The target is a Bet v1-like protein from Dikarya.

Target sequence: MASRIPMSNFVIESAVIEAPFSDVWHLIKLQDFAKFYSALEKSEWVKGTSPDTDIVRWTFKDGTVLEVKQEEHSTIEHYITYSIISSQPALTYTSAVSTVRLYPVTSGEHAGQTFVTWTGNFSSDADADAIEDAKFKRREALTDLAKAVAKK

Starting minibinder sequence: SRDAEFARRAEDYVVYLGVLVRRYEKAVAAARASLSGGERERAIKAITKYFAYILSYYKGQFEKLIADYLAQ

Here is the predicted structure of the unmutated complex.
Amino acid sequence: MASRIPMSNFVIESAVIEAPFSDVWHLIKLQDFAKFYSALEKSEWVKGTSPDTDIVRWTFKDGTVLEVKQEEHSTIEHYITYSIISSQPALTYTSAVSTVRLYPVTSGEHAGQTFVTWTGNFSSDADADAIEDAKFKRREALTDLAKAVAKK
Amino acid sequence: SRDAEFARRAEDYVVYLGVLVRRYEKAVAAARASLSGGERERAIKAITKYFAYILSYYKGQFEKLIADYLAQ
Repeated sequence: MASRIPMSNFVIESAVIEAPFSDVWHLIKLQDFAKFYSALEKSEWVKGTSPDTDIVRWTFKDGTVLEVKQEEHSTIEHYITYSIISSQPALTYTSAVSTVRLYPVTSGEHAGQTFVTWTGNFSSDADADAIEDAKFKRREALTDLAKAVAKK
Repeated sequence: SRDAEFARRAEDYVVYLGVLVRRYEKAVAAARASLSGGERERAIKAITKYFAYILSYYKGQFEKLIADYLAQ
């Protein structure tokens, strides 16, 4: 019966970025997020023995260190899906899976610009503050992305 | 509108500062519950320095938002 259906905490933030699609897409590589996202001090591949293990370490200015695993990367449909596989300090919730997806805006006032969505699926043990943190950081990163590509 | 965008972003910073304050309170409460004596005092001092830094960072970002809005 439906009594066991877990609550999924879903987050979506989005923006129209006043820049050509290719300029925005060029920055959407997990190891390059520190190039635009001001809360990150550093983003870098984690050295490993397997070329199929795509783990990136994000070092935040607040001292938090995340390791994220690239789960999917589509150069045809223009998205990256990643999961958090470790955090120091430890996450207050069990899991999060996120997707950054780009669409070209093809008509209207914003034609020639880029629409970006940034989703997250959080385990049901994520509390309201964890969800607000996720939303704020996504909005902050989208604002930073827009600034980074505007200079080109 | 520019006024509406500014109001929305300003609210984002206010809400997020609240999240940070609650995280600080929870971290201090956890230290008080699990530690004692000098170890507790060192932990609370470290937690306070950490959150003071982060709050200062987001205060600076909020001030930049305000300055940018007023310059338009």

Every structure and binding outcome here is computed rather than measured.

## Variant D12L

Frankly, is D12L bad news for binding? Yes, predicted binding suffers relative to the starting design, which remains our reference.

On the binder's first helix, D12 rests against the target's F136 and R139 and forms a salt bridge with that arginine. Leucine still touches R139, but gives up the charge pairing and the contact with F136. The binder's R9 and Y13 pick up the target's E140, apparently without making up the difference.

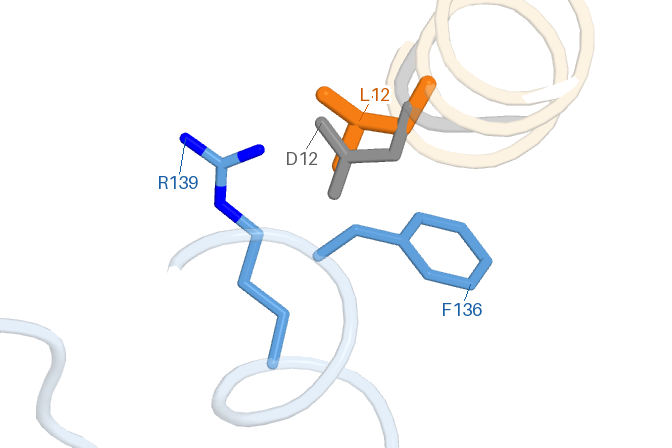
D12L beside target residues F136 and R139, with the old side chain gray, the new one orange and the target's residues blue. The close-ups each come from a single predicted structure, whose polar contacts are dashed; the text follows the consensus of the predictions, so the two can differ.

## Variant R22N

Is the R22N variant a poorer binder than the reference? No, it is predicted to be about equivalent, and the reference stays.

R22, on the first helix, lies against the target's D129 in a salt bridge, whereas the shorter, neutral asparagine only grazes it. The binder's K26 now pairs with D129, which may cover the loss.

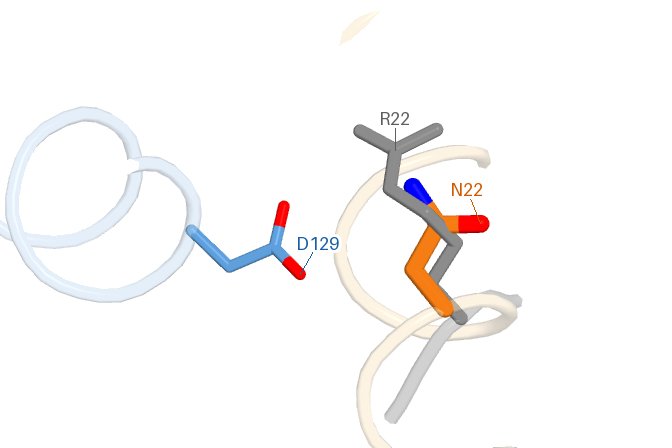
R22N beside the target's D129.

## Variant Y57P

Hypothetically, would Y57P make this design worse at binding or better? Far worse, by prediction.

Y57, on the binder's second helix, only brushes the target's S38, A39, K61 and E140, yet with proline the binder cannot be placed reliably. Proline lacks the backbone hydrogen that a helix relies on, so damage to the helix may add to the loss of the tyrosine.

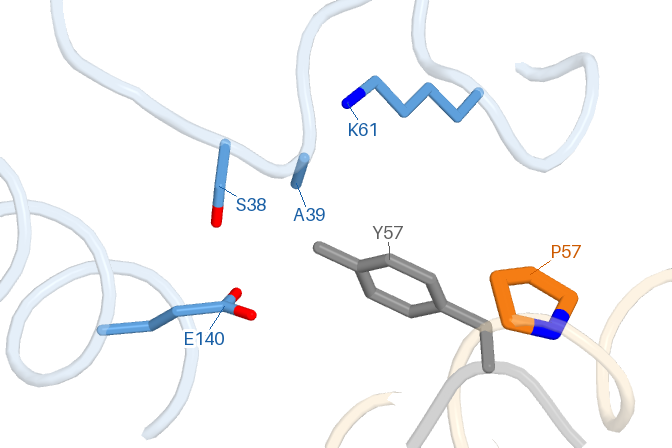
Y57P with the target's S38, A39, K61 and E140.

## Variant Y16L

Judge the Y16L variant: does binding drop? Yes, predicted binding drops sharply.

From the middle of the first helix, Y16 presses against the target's D133 and F136 and hydrogen-bonds to D133. Leucine offers neither an aromatic ring nor a hydroxyl, which may be why no convincing bound arrangement emerges.

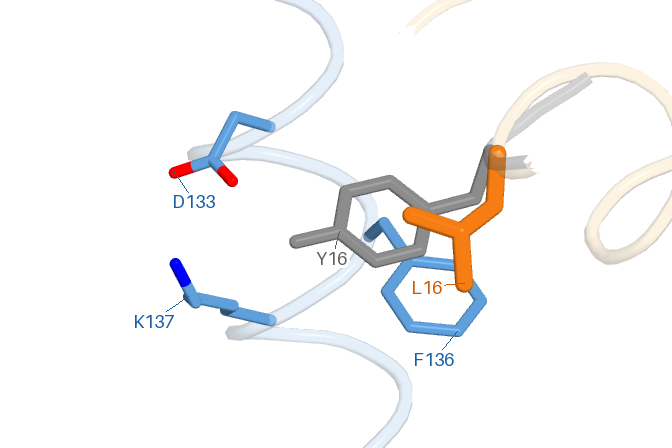
Y16L laid onto the reference's pose, with the target's D133, F136 and K137.

## Variant V19K

Does V19K spell trouble for binding? Yes, computed binding suffers badly.

V19, on the first helix, sits against the target's D129. Lysine might seem a natural partner for that aspartate, but the variant has no dependable placement on the target. Perhaps this spot has room for a compact side chain and little for a long, charged one.

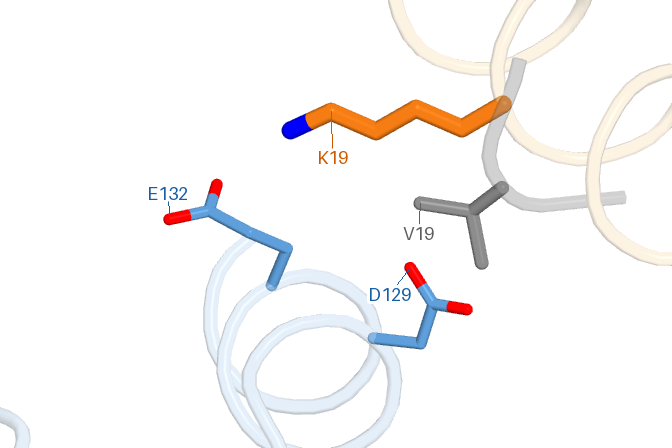
V19K near the target's D129 and E132.

## Variant Y57H

Is the Y57H variant a poorer binder than the reference? Yes, it is modelled as a poorer one.

Tyrosine's light touches on the target's S38, A39, K61 and E140 give way to no lasting contact at all. Histidine is aromatic and polar too, but it may be too short to reach across.

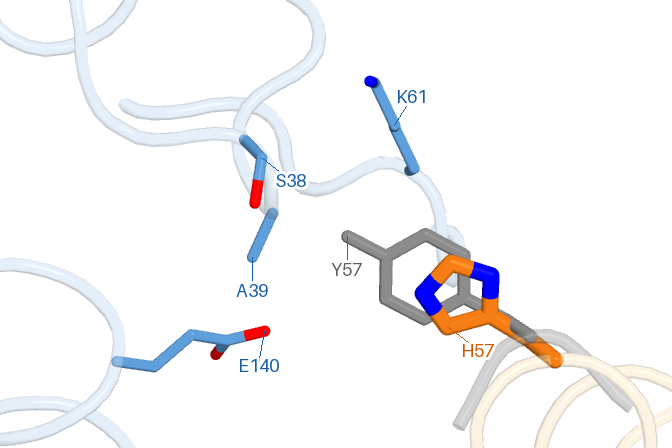
Y57H with the target's S38, A39, K61 and E140.

## Variant Y13L

Suppose we make Y13L: is binding worse or better? It is expected to be much worse.

Y13, on the first helix, leans on the target's F136, as do the binder's D12 and Y16. With leucine, no trustworthy complex is predicted. This suggests that F136 needs a broad aromatic neighbour here, and that hydrophobicity alone is not enough.

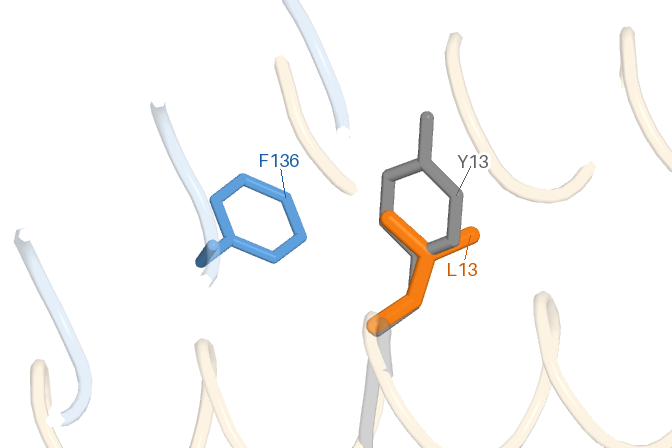
Y13L laid onto the reference's pose, with the target's F136.

## Variant L20I

Consider the L20I variant: does binding drop? No, predicted binding climbs steeply, and this variant becomes the reference.

Neither leucine nor isoleucine at this first-helix position keeps in contact with the target. Elsewhere, the binder's K26 gains a salt bridge to the target's D129, and its Y50 and Y53 settle against the target's Q88 and G63, respectively. The binder's R23 stops packing against the target's D133. Isoleucine branches closer to the backbone and may adjust how the helices sit together, though the contacts do not establish this.

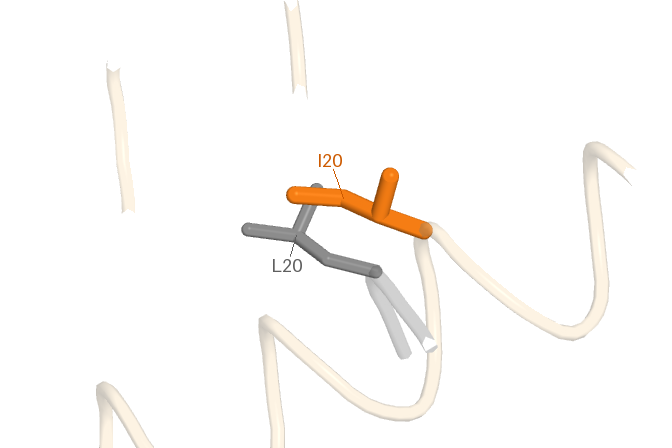
L20I, with no target residue close enough to be drawn.

## Variant Y57W

Honestly, is Y57W bad news for binding? Yes, predicted binding suffers greatly.

In the new reference, the binder's Y57 rests on the target's loop residues K61 and D62. Tryptophan instead meets the target's Q88 and P89, and the whole binder docks differently. The larger ring probably fits poorly where tyrosine sits.

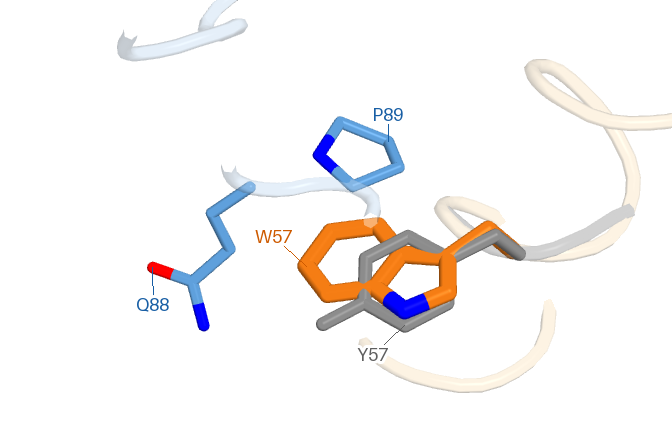
Y57W with the target's Q88 and P89, the old binder laid onto the new pose.

## Variant Y16Q

Does Y16Q give a poorer binder than the reference? Yes, a far poorer one in the prediction.

The binder's Y16 now hydrogen-bonds to the target's D133 and K137 while lying against D133 and F136. Glutamine can form hydrogen bonds too, yet the variant's position on the target is left uncertain. Polar groups alone seem unable to stand in for tyrosine.

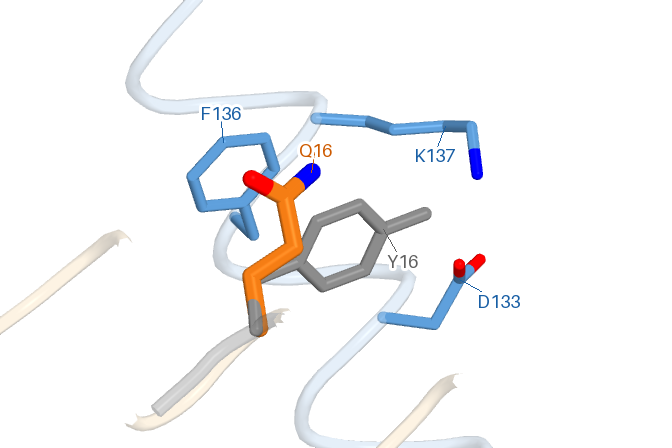
Y16Q laid onto the reference's pose, with the target's D133, F136 and K137.

## Variant Y57F

Would Y57F make binding worse or better? Much worse, as computed.

Only a hydroxyl is removed. The ring stays on the target's K61 but leaves D62, and the binder's Y50, Y53 and I54 lose their respective contacts with the target's Q88, G63 and P89. The hydroxyl may help seat the whole second helix.

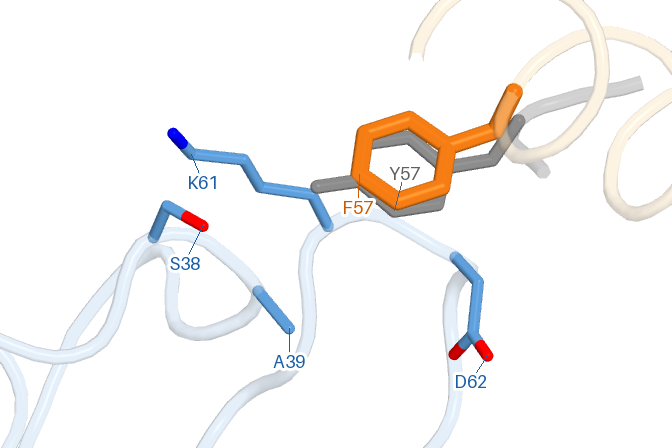
Y57F with the target's S38, A39, K61 and D62.

## Variant I54K

Judge the I54K variant: does binding fall? No, modelled binding rises, and L20I/I54K becomes the reference.

On the second helix, I54 touches the target's D62 and P89. Lysine leaves P89 but stays against D62 and adds a salt bridge to it, which plausibly outweighs coming near the target's positive K137. The binder's Y50 also trades its contact with the target's Q88 for a hydrogen bond to T64, and the binder's Y57 gains one to the backbone of the target's S38.

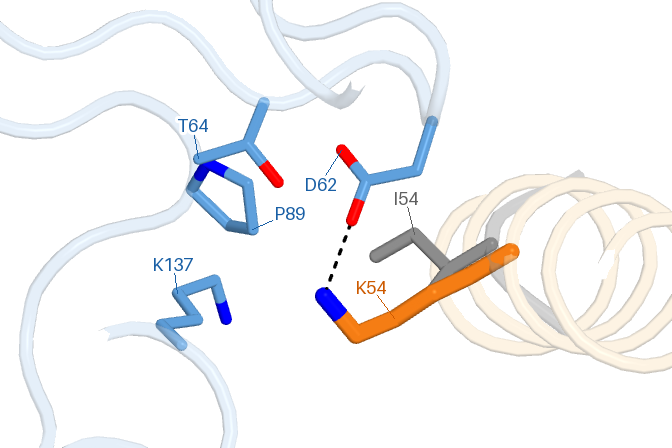
I54K with the target's D62, T64, P89 and K137.

## Variant Y53V

Plainly put, is Y53V bad news for binding? No, the predicted news is neutral, and the reference keeps Y53.

This second-helix tyrosine covers the target's D62 and G63. Valine retains only D62, while the binder's Y57 picks up the target's A39. The large ring appears dispensable here.

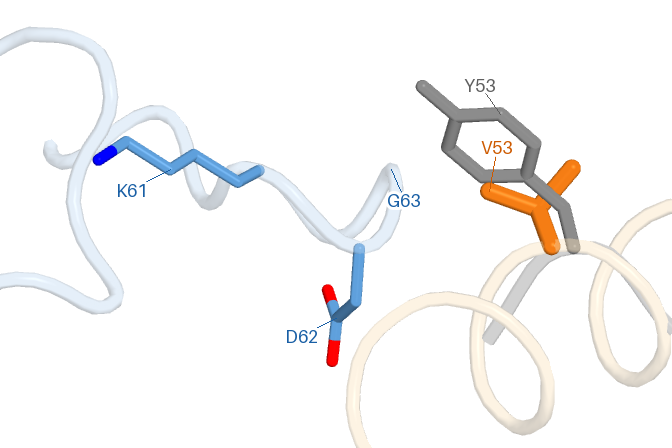
Y53V with the target's K61, D62 and G63.

## Variant Y50V

Is the Y50V variant a weaker binder than the reference? Yes, it is predicted to be far weaker.

Y50, on the second helix, hydrogen-bonds to the target's T64 and lies against its P89. With valine, the binder finds no clear docking position. A short side chain without a hydroxyl presumably cannot span the gap to these partners.

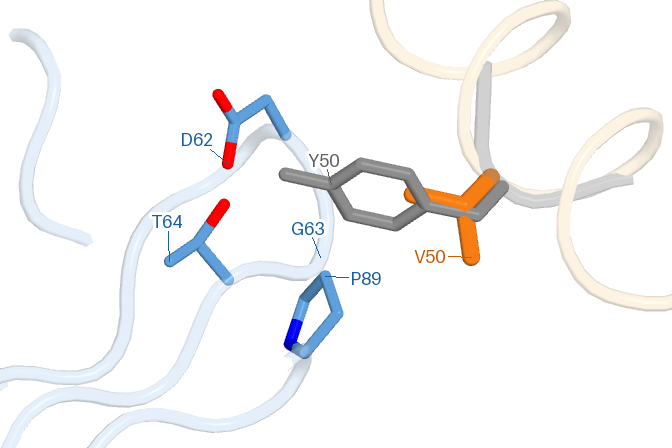
Y50V laid onto the reference's pose, with the target's D62, G63, T64 and P89.

## Variant Y50D

Hypothetically, would Y50D leave binding worse or better? Far worse, the prediction says.

Aspartate keeps neither the target's T64 nor its P89, and finds no stable replacement. The binder shifts, its K54 losing the salt bridge to the target's D62 and its Y57 the hydrogen bond to the target's S38. Since valine also fares badly, the missing tyrosine is the likeliest common cause, though repulsion from D62 may contribute here.

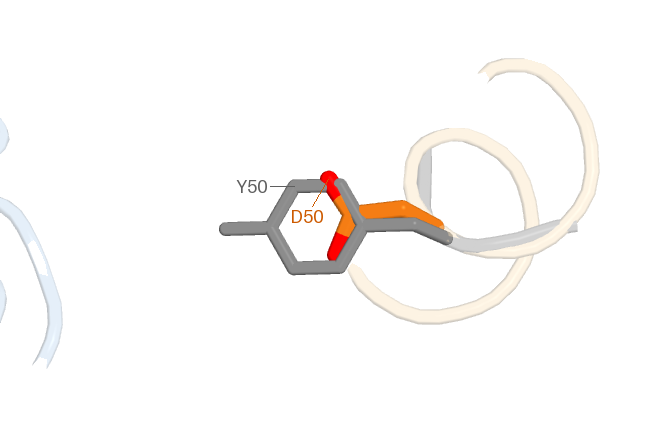
Y50D with the old binder laid onto the new pose and no target residue close enough to be drawn.

## Variant E63L

Take the E63L variant: does binding drop? No, predicted binding holds about steady, and the swap is not carried forward.

The binder's position 63 lies late in the second helix, where neither glutamate nor leucine consistently meets the target. That probably explains why losing the charge matters so little.

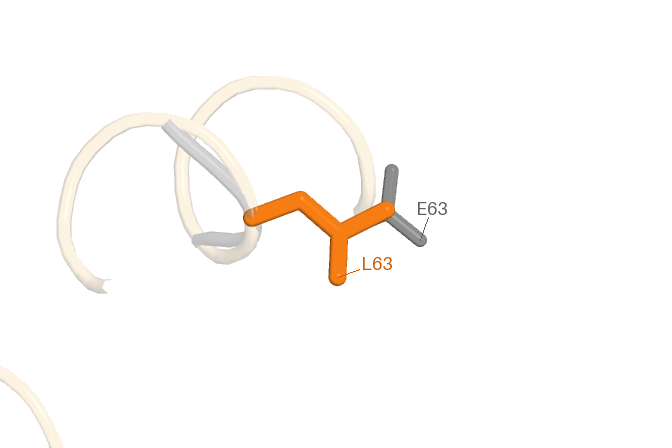
E63L, with no target residue near enough to be drawn.

## Variant Y16G

Is Y16G bad news for binding? Yes, expected binding suffers.

Glycine has no side chain, so the hydrogen bonds to the target's D133 and K137 vanish along with the packing against D133 and F136. The binder's R23 gains contact with the target's D129, but that seems insufficient to compensate.

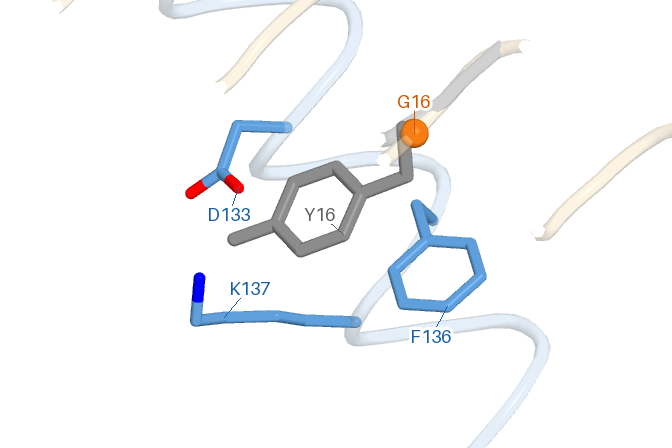
Y16G with the target's D133, F136 and K137.

## Variant Y16K

Is the Y16K variant a poorer binder than the reference? Yes, it is computed to be much poorer.

Lysine forms a salt bridge with the target's D133 and still touches F136, but tyrosine's hydrogen bonds are gone, as is the bond from the binder's Y57 to the target's S38. A charge pair apparently cannot replace a ring tipped with a hydroxyl. The contacts do not fully explain why lysine costs more than glycine.

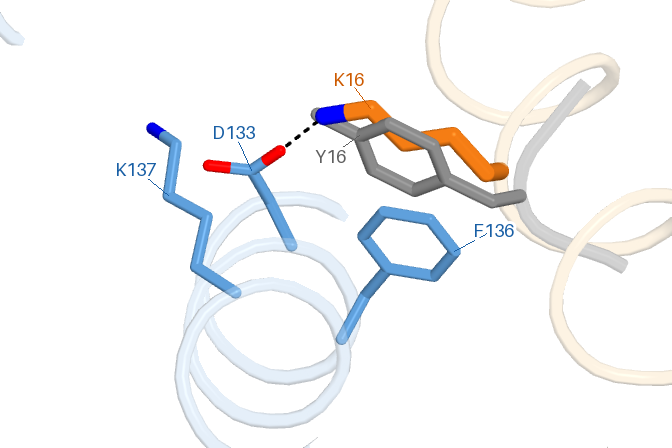
Y16K with the target's D133, F136 and K137.

## What this target wants

The best design overall is L20I/I54K, predicted to bind far better than the start, with a confidently modelled interface.

Final sequence: SRDAEFARRAEDYVVYLGVIVRRYEKAVAAARASLSGGERERAIKAITKYFAYKLSYYKGQFEKLIADYLAQ

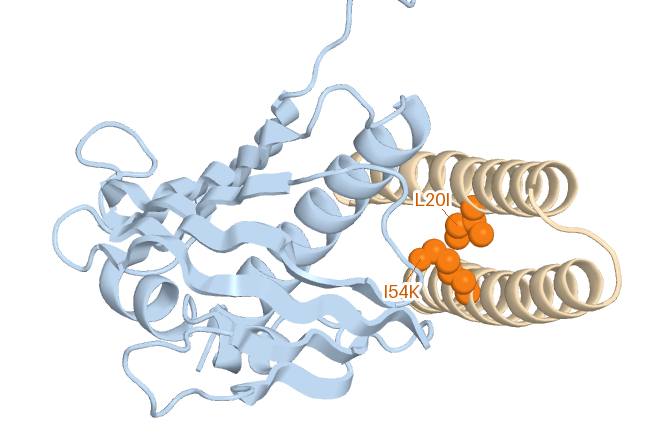
The whole final complex, with the target pale blue, the binder pale orange and the side chains changed by L20I/I54K as orange spheres.

The predictions favor tyrosines on both binder helices. On the first, Y13 and Y16 meet the target's F136, and Y16 hydrogen-bonds to the target's D133 and K137. On the second, Y50 reaches the target's T64 and P89, while Y57 engages the target's S38, K61 and D62. Every replacement tried at these positions lowers predicted binding, even phenylalanine at 57.

Around those rings, the predictions favor complementary charges: binder D12 opposite the target's R139, binder K54 opposite the target's D62, and the binder's R22, R23 and K26 along the target's acidic D127, D129 and D133. They also favor compact valine at binder position 19 and isoleucine at 20, whose large benefit seems indirect. Binder positions 22, 53 and 63 each tolerate the swap tried there.

They argue against replacing the key tyrosines, putting proline in the second helix, making position 12 hydrophobic, or placing lysine at 19 merely because an acidic target residue is nearby.